Changing a minibinder against uncultured bacterium extrachromosomal DNA RGI02237

The binder covers a surface that runs from the target's N-terminal helix, across strands and loops, to a later helix rich in basic residues. The target is a protein listed as uncultured bacterium extrachromosomal DNA RGI02237, possibly a single domain of it, and the minibinder has 85 residues. All structures and binding outcomes here are computed predictions, not laboratory measurements.

Target sequence: MDQFVSQLQAHFDDLLTNGREIAVQVRIFDDGSGMSFEEEYDGIELSEIIDNWMNENTVNHRYSLQTATENRLNFTQVRIPLYDERGRAMDAKRFVNQLRKYLRAEPYKLTTKDSTRGLGMGIIVIGEK

Starting binder: SFSREELLELFRYIRENPPKNPADRLLFLYMMEDFLAEFGIDLDEIVEEVVGDDDDDDDDENSLSNISKSRFNKILDRVIEKLEQ

Structure prediction before any mutation:
């Protein structure tokens, strides 16, 4: 029992220090408009806007943009805080909801939906009605 | 790392003594995810089967940090079943 407790405590301390790993997928809904992550807002591409947000909101700036196409961004090894600012346990839903709210706000005003799969996948779809 | 038998013993203990705080339930699942993966048990898949997909974009009540004891115990039962295989 003491060995189990020590291993669990060490793992918990690691999660506190390094965050919990999830994946995040951001997609653009194909409505025929030709919208892509190359769309610019004040001269900055949407892909860069999202990448900057990921950099600012991950533990120790740890994430990887594994795949980037004109309509898909696949982030892996995304380190999210164990707790949010209110002291609640952070999960993939709350993390992607924060990004969704950022994209829905000024100056971007994007139509967004978010969803999750299991413990470790957050998904945002831009432009789906 | 834990053996399969150590994991089974731990999950049976937690099943009989579930954390009272929903956030602690979620944190337990976080802590165990990698250990279960070592034995081919995909905790993400099990959670998806018990909880399902989330369609309410604006309501953090669907956050797993609010997971009920009933759903938590269903997840544990499925993990225990797989560990016994």
């Amino acid at each position: 029992m003491d060995q189990f407790v020590s291993q669990l405590q060490a793992h918990f301390d690691d999660l506190l220090t390094n965050g919990r790993e999830i994946a995040v997928q951001v997609r653009i809904f194909d409505d025929g408009s030709g919208m892509s992550f190359e769309e610019e807002y004040d001269g900055i591409e949407l892909s860069e806007i999202i990448d900057n947000w990921m950099n600012e909101n991950t533990v120790n700036h740890r994430y990887s943009l594994q795949t980037a196409t004109e309509n898909r961004l696949n982030f892996t090894q995304v380190r999210i805080p164990l707790y949010d600012e209110r002291g609640r346990a952070m999960d993939a839903k709350r993390f992607v909801n924060q990004l969704r709210k950022y994209l829905r706000a000024e100056p971007y005003k994007l139509t967004t939906k978010d969803s999750t799969r299991g413990l470790g996948m957050g998904i945002i779809v831009i432009g789906e009605k | 790392s834990f053996s399969r038998e150590e994991l089974l013993e731990l999950f049976r203990y937690i099943r009989e003594n579930p954390p009272k705080n929903p956030a602690d339930r979620l944190l337990f699942l976080y802590m165990m995810e990698d250990f279960l993966a070592e034995f081919g048990i995909d905790l993400d898949e099990i959670v998806e089967e018990v909880v399902g997909d989330d369609d309410d974009d604006d309501d953090d009540e669907n956050s797993l940090s609010n997971i009920s004891k009933s759903r938590f115990n269903k997840i544990l039962d499925r993990v225990i079943e797989k560990l016994e295989q």

Each variant makes one change to the binder and is compared with the best design so far.

1. Problem: What does M31V do in the binder's second helix? Solution: Predicted binding is improved. Valine keeps methionine's contacts with target L8, H11 and F12, although a backbone hydrogen bond to H11 disappears. A compact side chain may fit this largely hydrophobic patch better than a long, flexible one. M31V is carried forward.

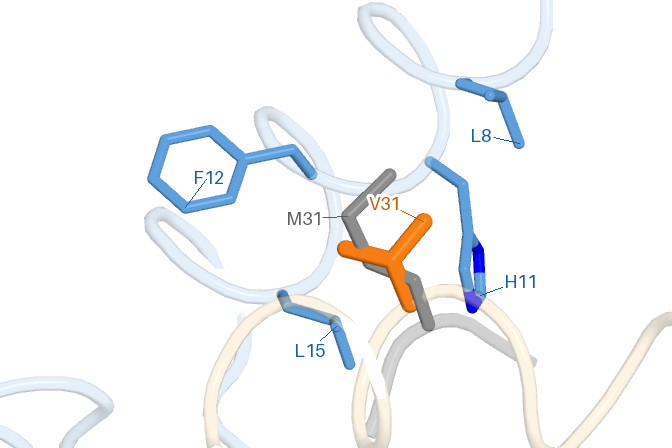
M31V beside target L8, H11, F12 and L15, with the old side chain gray, the new one orange and target residues blue. In every panel, a dashed line is a polar contact in that particular model; the text counts only contacts that most of the models share.

2. Problem: How does D54I fare in the binder's acidic loop? Solution: Predicted binding is unchanged. Isoleucine still rests against target K93 but cannot form aspartate's salt bridge, while binder Y30 gains a hydrogen bond to target R20. The two effects may offset each other. D54 stays.

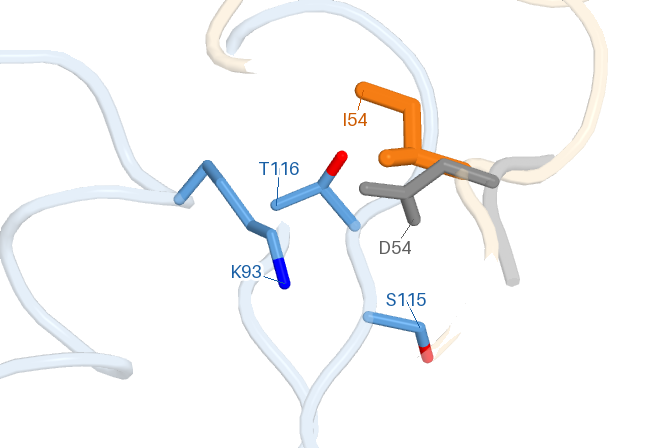
D54I with target K93, S115 and T116.

3. Problem: What follows from L27N in the second helix? Solution: This change is expected to enhance affinity greatly. Leucine lay against target L82, Y83 and A89, whereas asparagine meets L15 and hydrogen-bonds to R20. Binder Y30 leaves target L82 and M90, and binder L10 and L26 reach target L8 and D91, respectively. The polar amide seems to let the binder settle differently. L27N joins M31V in the best design so far.

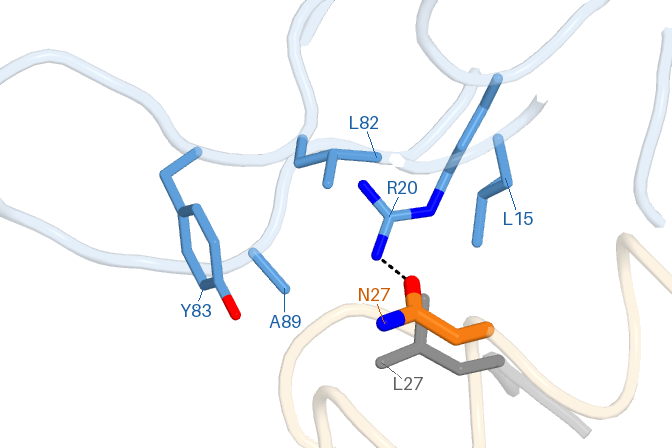
L27N with target L15, R20, L82, Y83 and A89.

4. Problem: What happens with V47A in the third helix? Solution: Predicted binding is sharply reduced. Valine sits against target G118, and alanine may be too small to fill that space. The variant cannot be placed reliably on the target, so this explanation is tentative. V47 stays.

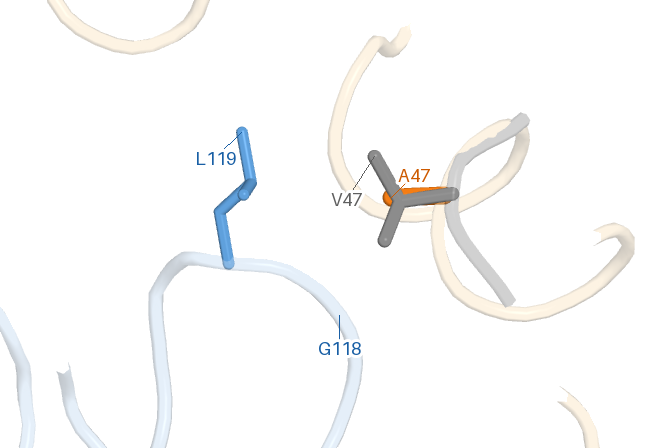
V47A with target G118 and L119.

5. Problem: What does adding a hydroxyl through F35Y do in the second helix? Solution: A large drop in affinity is expected. Phenylalanine spans target F4, Q7, L8 and H11, while tyrosine keeps only H11, to which it hydrogen-bonds. That bond apparently cannot make up for the lost nonpolar packing. F35 stays.

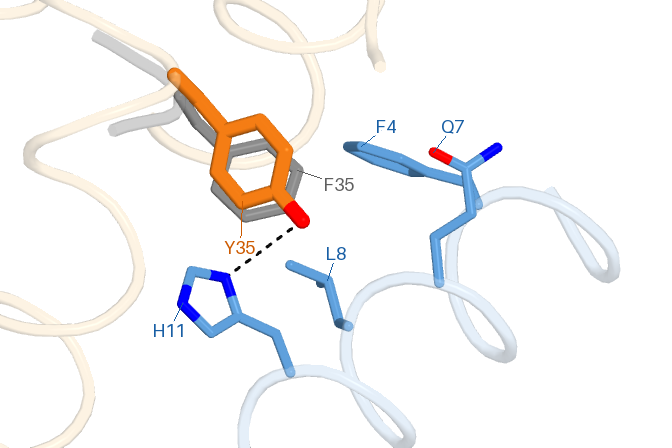
F35Y with target F4, Q7, L8 and H11.

6. Problem: How does E48Y fare in the third helix? Solution: Predicted binding is much reduced. Glutamate lies along target R117 and G118 and hydrogen-bonds to the G118 backbone, but tyrosine only grazes G118. New salt bridges elsewhere, including binder E45 to target R117, do not appear to compensate. E48 stays.

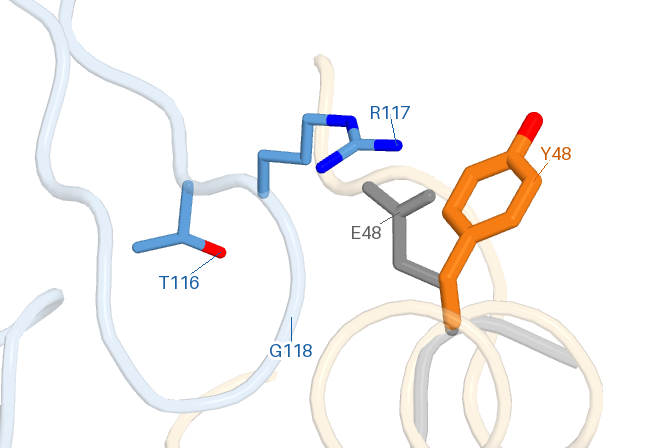
E48Y with target T116, R117 and G118.

7. Problem: What does removing a hydroxyl through Y30F do in the second helix? Solution: Predicted binding is essentially unchanged. Phenylalanine keeps the contacts with target R20, I22 and L119 but loses tyrosine's hydrogen bonds to the A92 and L119 backbones. The ring probably matters more than the hydroxyl. Y30 stays.

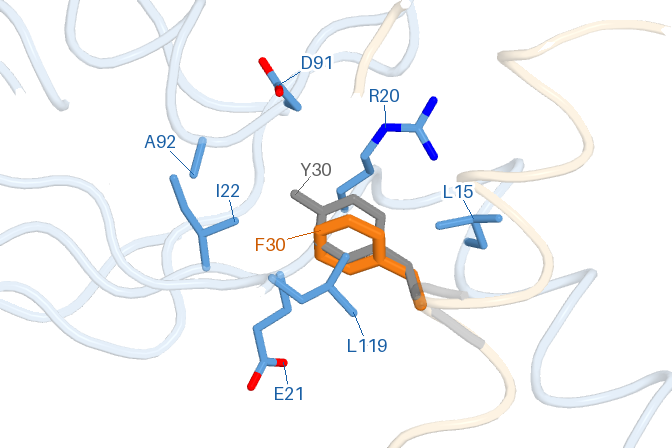
Y30F with target L15, R20, E21, I22, D91, A92 and L119.

8. Problem: What does the loop change D54I do now that N27 is present? Solution: It is expected to reduce affinity. Aspartate here only brushes target S115, and isoleucine makes glancing contacts with K93, D114, S115 and T116. Binder E48 loses its packing against target G118, which may explain why the result differs from variant 2. D54 stays.

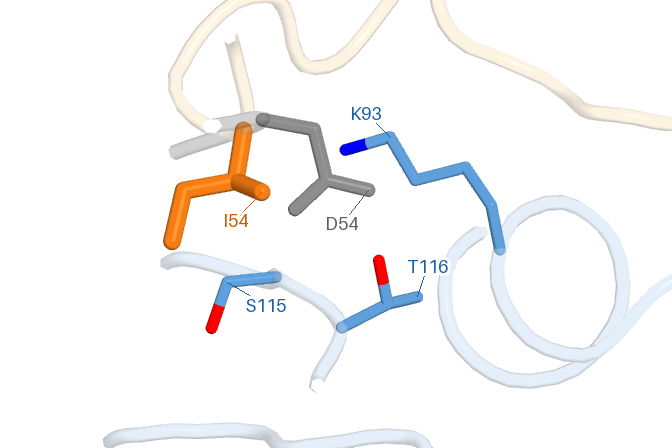
D54I with target K93, S115 and T116.

9. Problem: What comes of reversing a loop charge with D57R? Solution: Expected affinity stays about level. Aspartate forms a salt bridge with target R100, while arginine finds no lasting partner. The bridge probably contributes little, as is common for ion pairs exposed to water. D57 stays.

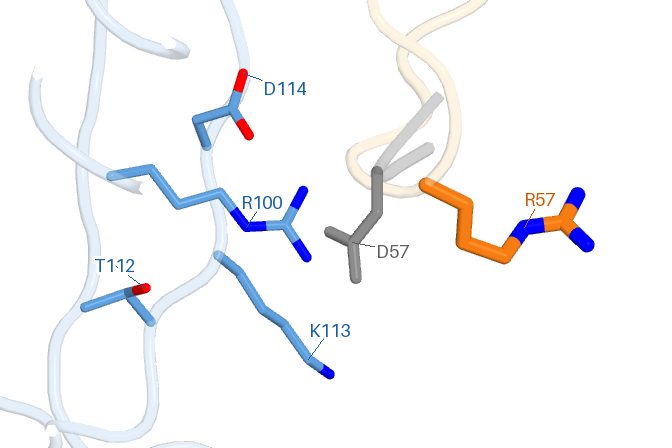
D57R with target R100, T112, K113 and D114.

10. Problem: How does F2Y fare at the binder's N-terminus? Solution: Predicted binding is about the same. Both rings lie against target F4 and Q7, which suggests that the hydroxyl is accommodated without adding anything. F2 stays.

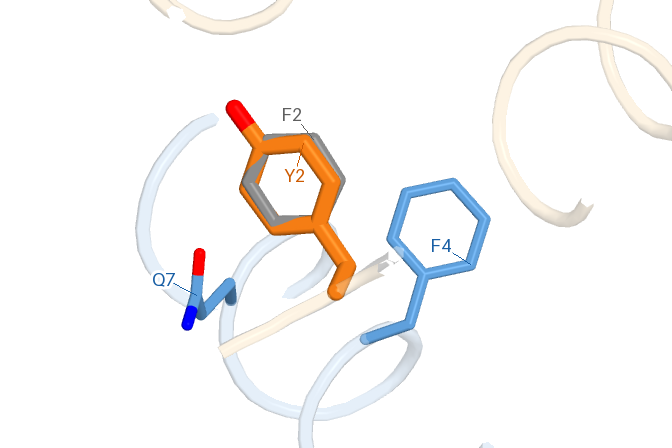
F2Y with target F4 and Q7.

11. Problem: What does D59P do in the acidic loop? Solution: The prediction shows no real shift in binding. Proline makes fuller contact with target K93 and N97, which aspartate hardly reaches, and binder D54 gains a salt bridge to K93. Binder L26 and S65 lose interactions with target D91, so gains and losses may cancel. D59 stays.

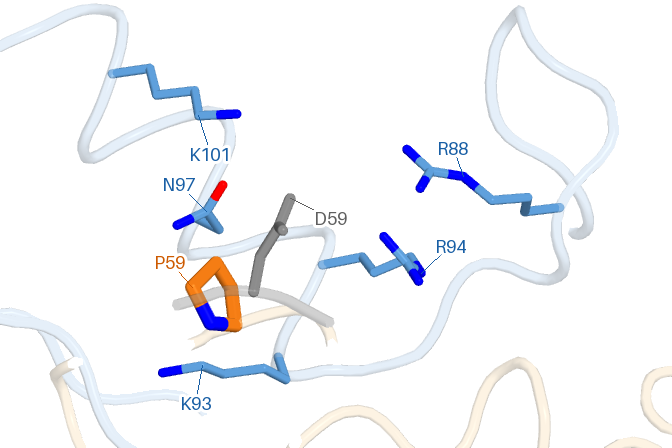
D59P with target R88, K93, R94, N97 and K101.

12. Problem: What follows from L43N in the third helix? Solution: Predicted binding is unchanged. Leucine and asparagine both only skim target L119, so making this position polar probably gives up little. L43 stays.

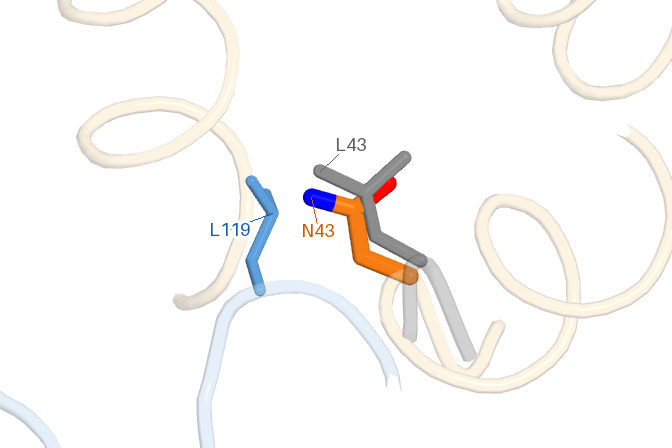
L43N with target L119.

13. Problem: What is the effect of L29V in the second helix? Solution: The change is expected to reduce affinity severely. Leucine packs against target L119. The shorter, beta-branched valine may fail to reach it or may weaken the helix, but the predicted arrangement is too uncertain to tell. L29 stays.

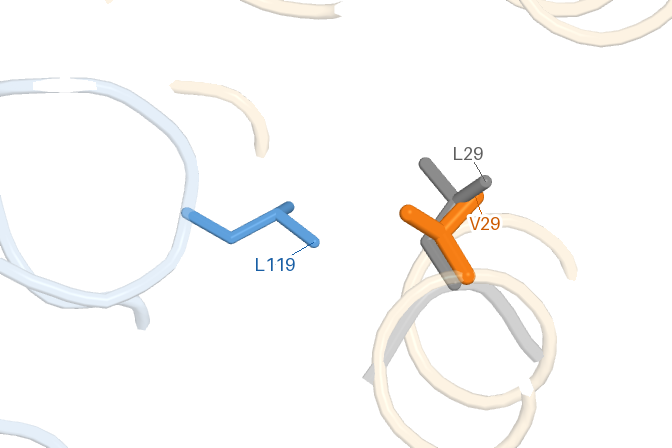
L29V with target L119.

14. Problem: How does a different ring, F35H, fare in the second helix? Solution: Predicted binding is greatly reduced. No dependable placement emerges to compare with phenylalanine's coverage of target F4, Q7, L8 and H11. Together with F35Y, this suggests that the patch favors a wholly nonpolar ring. F35 stays.

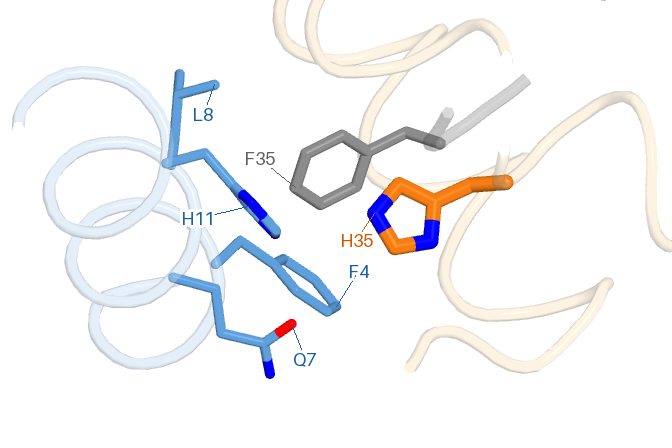
F35H with target F4, Q7, L8 and H11.

15. Problem: What happens with F2L at the N-terminus? Solution: Expected affinity falls steeply. Leucine keeps target F4 and Q7 and adds L8, but binder L7 and F35 both lose contact with target F4. Since tyrosine is tolerated, an aromatic ring here may help hold that cluster together. F2 stays.

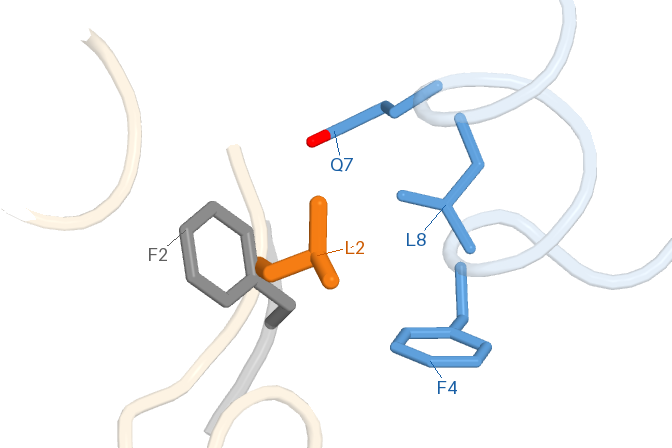
F2L with target F4, Q7 and L8.

16. Problem: What does L64F do in the binder's long loop? Solution: Predicted binding holds steady. Both residues touch target L119 and hydrogen-bond through their backbone to D91. That bond needs no particular side chain, and the larger ring seems to have room. L64 stays.

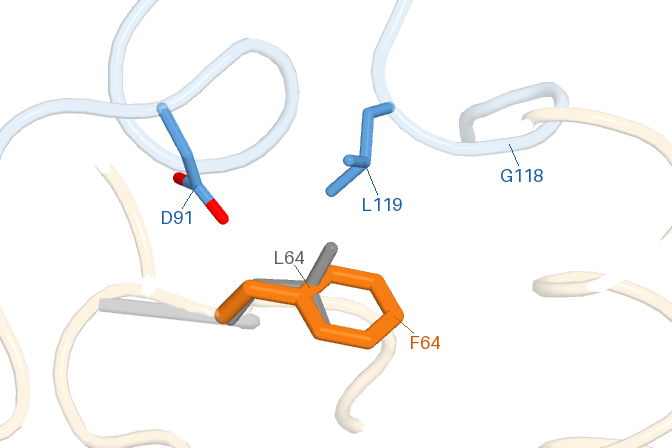
L64F with target D91, G118 and L119.

17. Problem: What comes of restoring methionine with V31M in the second helix? Solution: Predicted binding is strongly reduced. Methionine touches target H11, F12 and L15 as valine does, and regains the backbone hydrogen bond to H11. However, binder S1, L7 and N27 lose their links to target Q3, F4 and L15, respectively. The longer side chain may displace its neighbors, consistent with variant 1. V31 stays.

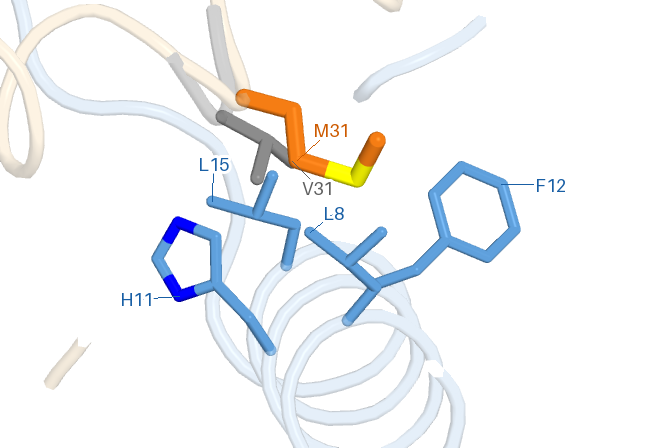
V31M with target L8, H11, F12 and L15.

18. Problem: How does V47K fare in the third helix? Solution: A large loss of affinity is predicted. Lysine still meets target G118, so local contacts do not explain the result, although binder S1, L7 and L26 lose interactions farther away. With V47A, this suggests a need for a medium-sized nonpolar side chain. V47 stays.

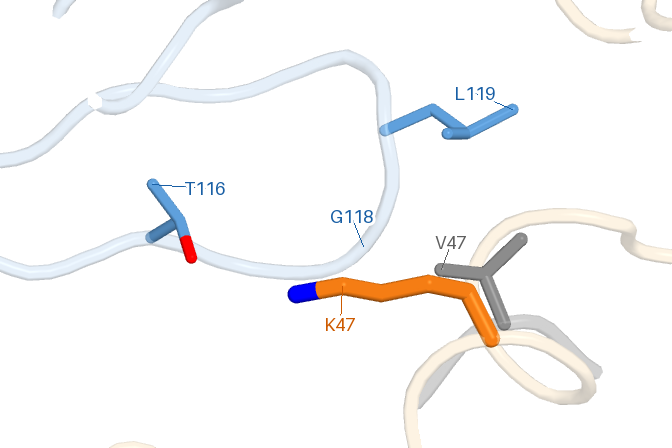
V47K with target T116, G118 and L119.

The best design overall carries M31V and L27N. Its interface is confidently modelled, and its predicted binding is far better than that of the starting binder.

Final binder: SFSREELLELFRYIRENPPKNPADRLNFLYVMEDFLAEFGIDLDEIVEEVVGDDDDDDDDENSLSNISKSRFNKILDRVIEKLEQ

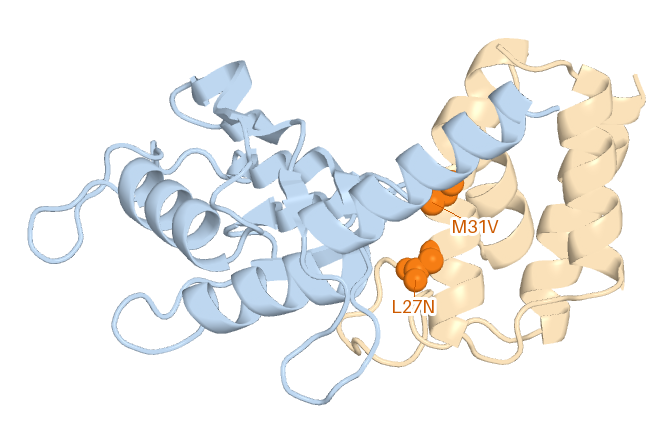
The whole final complex, with the target pale blue, the binder pale orange and side chains that differ from the start as orange spheres.

Along the target's N-terminal helix, from F4 to L15, the predictions favor an aromatic ring at binder position 2, phenylalanine at 35 and compact valine at 31. Near target R20, they favor asparagine over leucine at binder position 27 and accept either tyrosine or phenylalanine at 30. Against target R117, G118 and L119, they favor binder L29, V47 and E48. Binder positions 43, 57, 59 and 64 tolerate the changes tried, but none brings a predicted gain.

The predictions argue against leucine at binder position 2, methionine at 31, more polar rings at 35, shorter side chains at 29 or 47, lysine at 47, tyrosine at 48 and, once N27 is present, isoleucine at 54.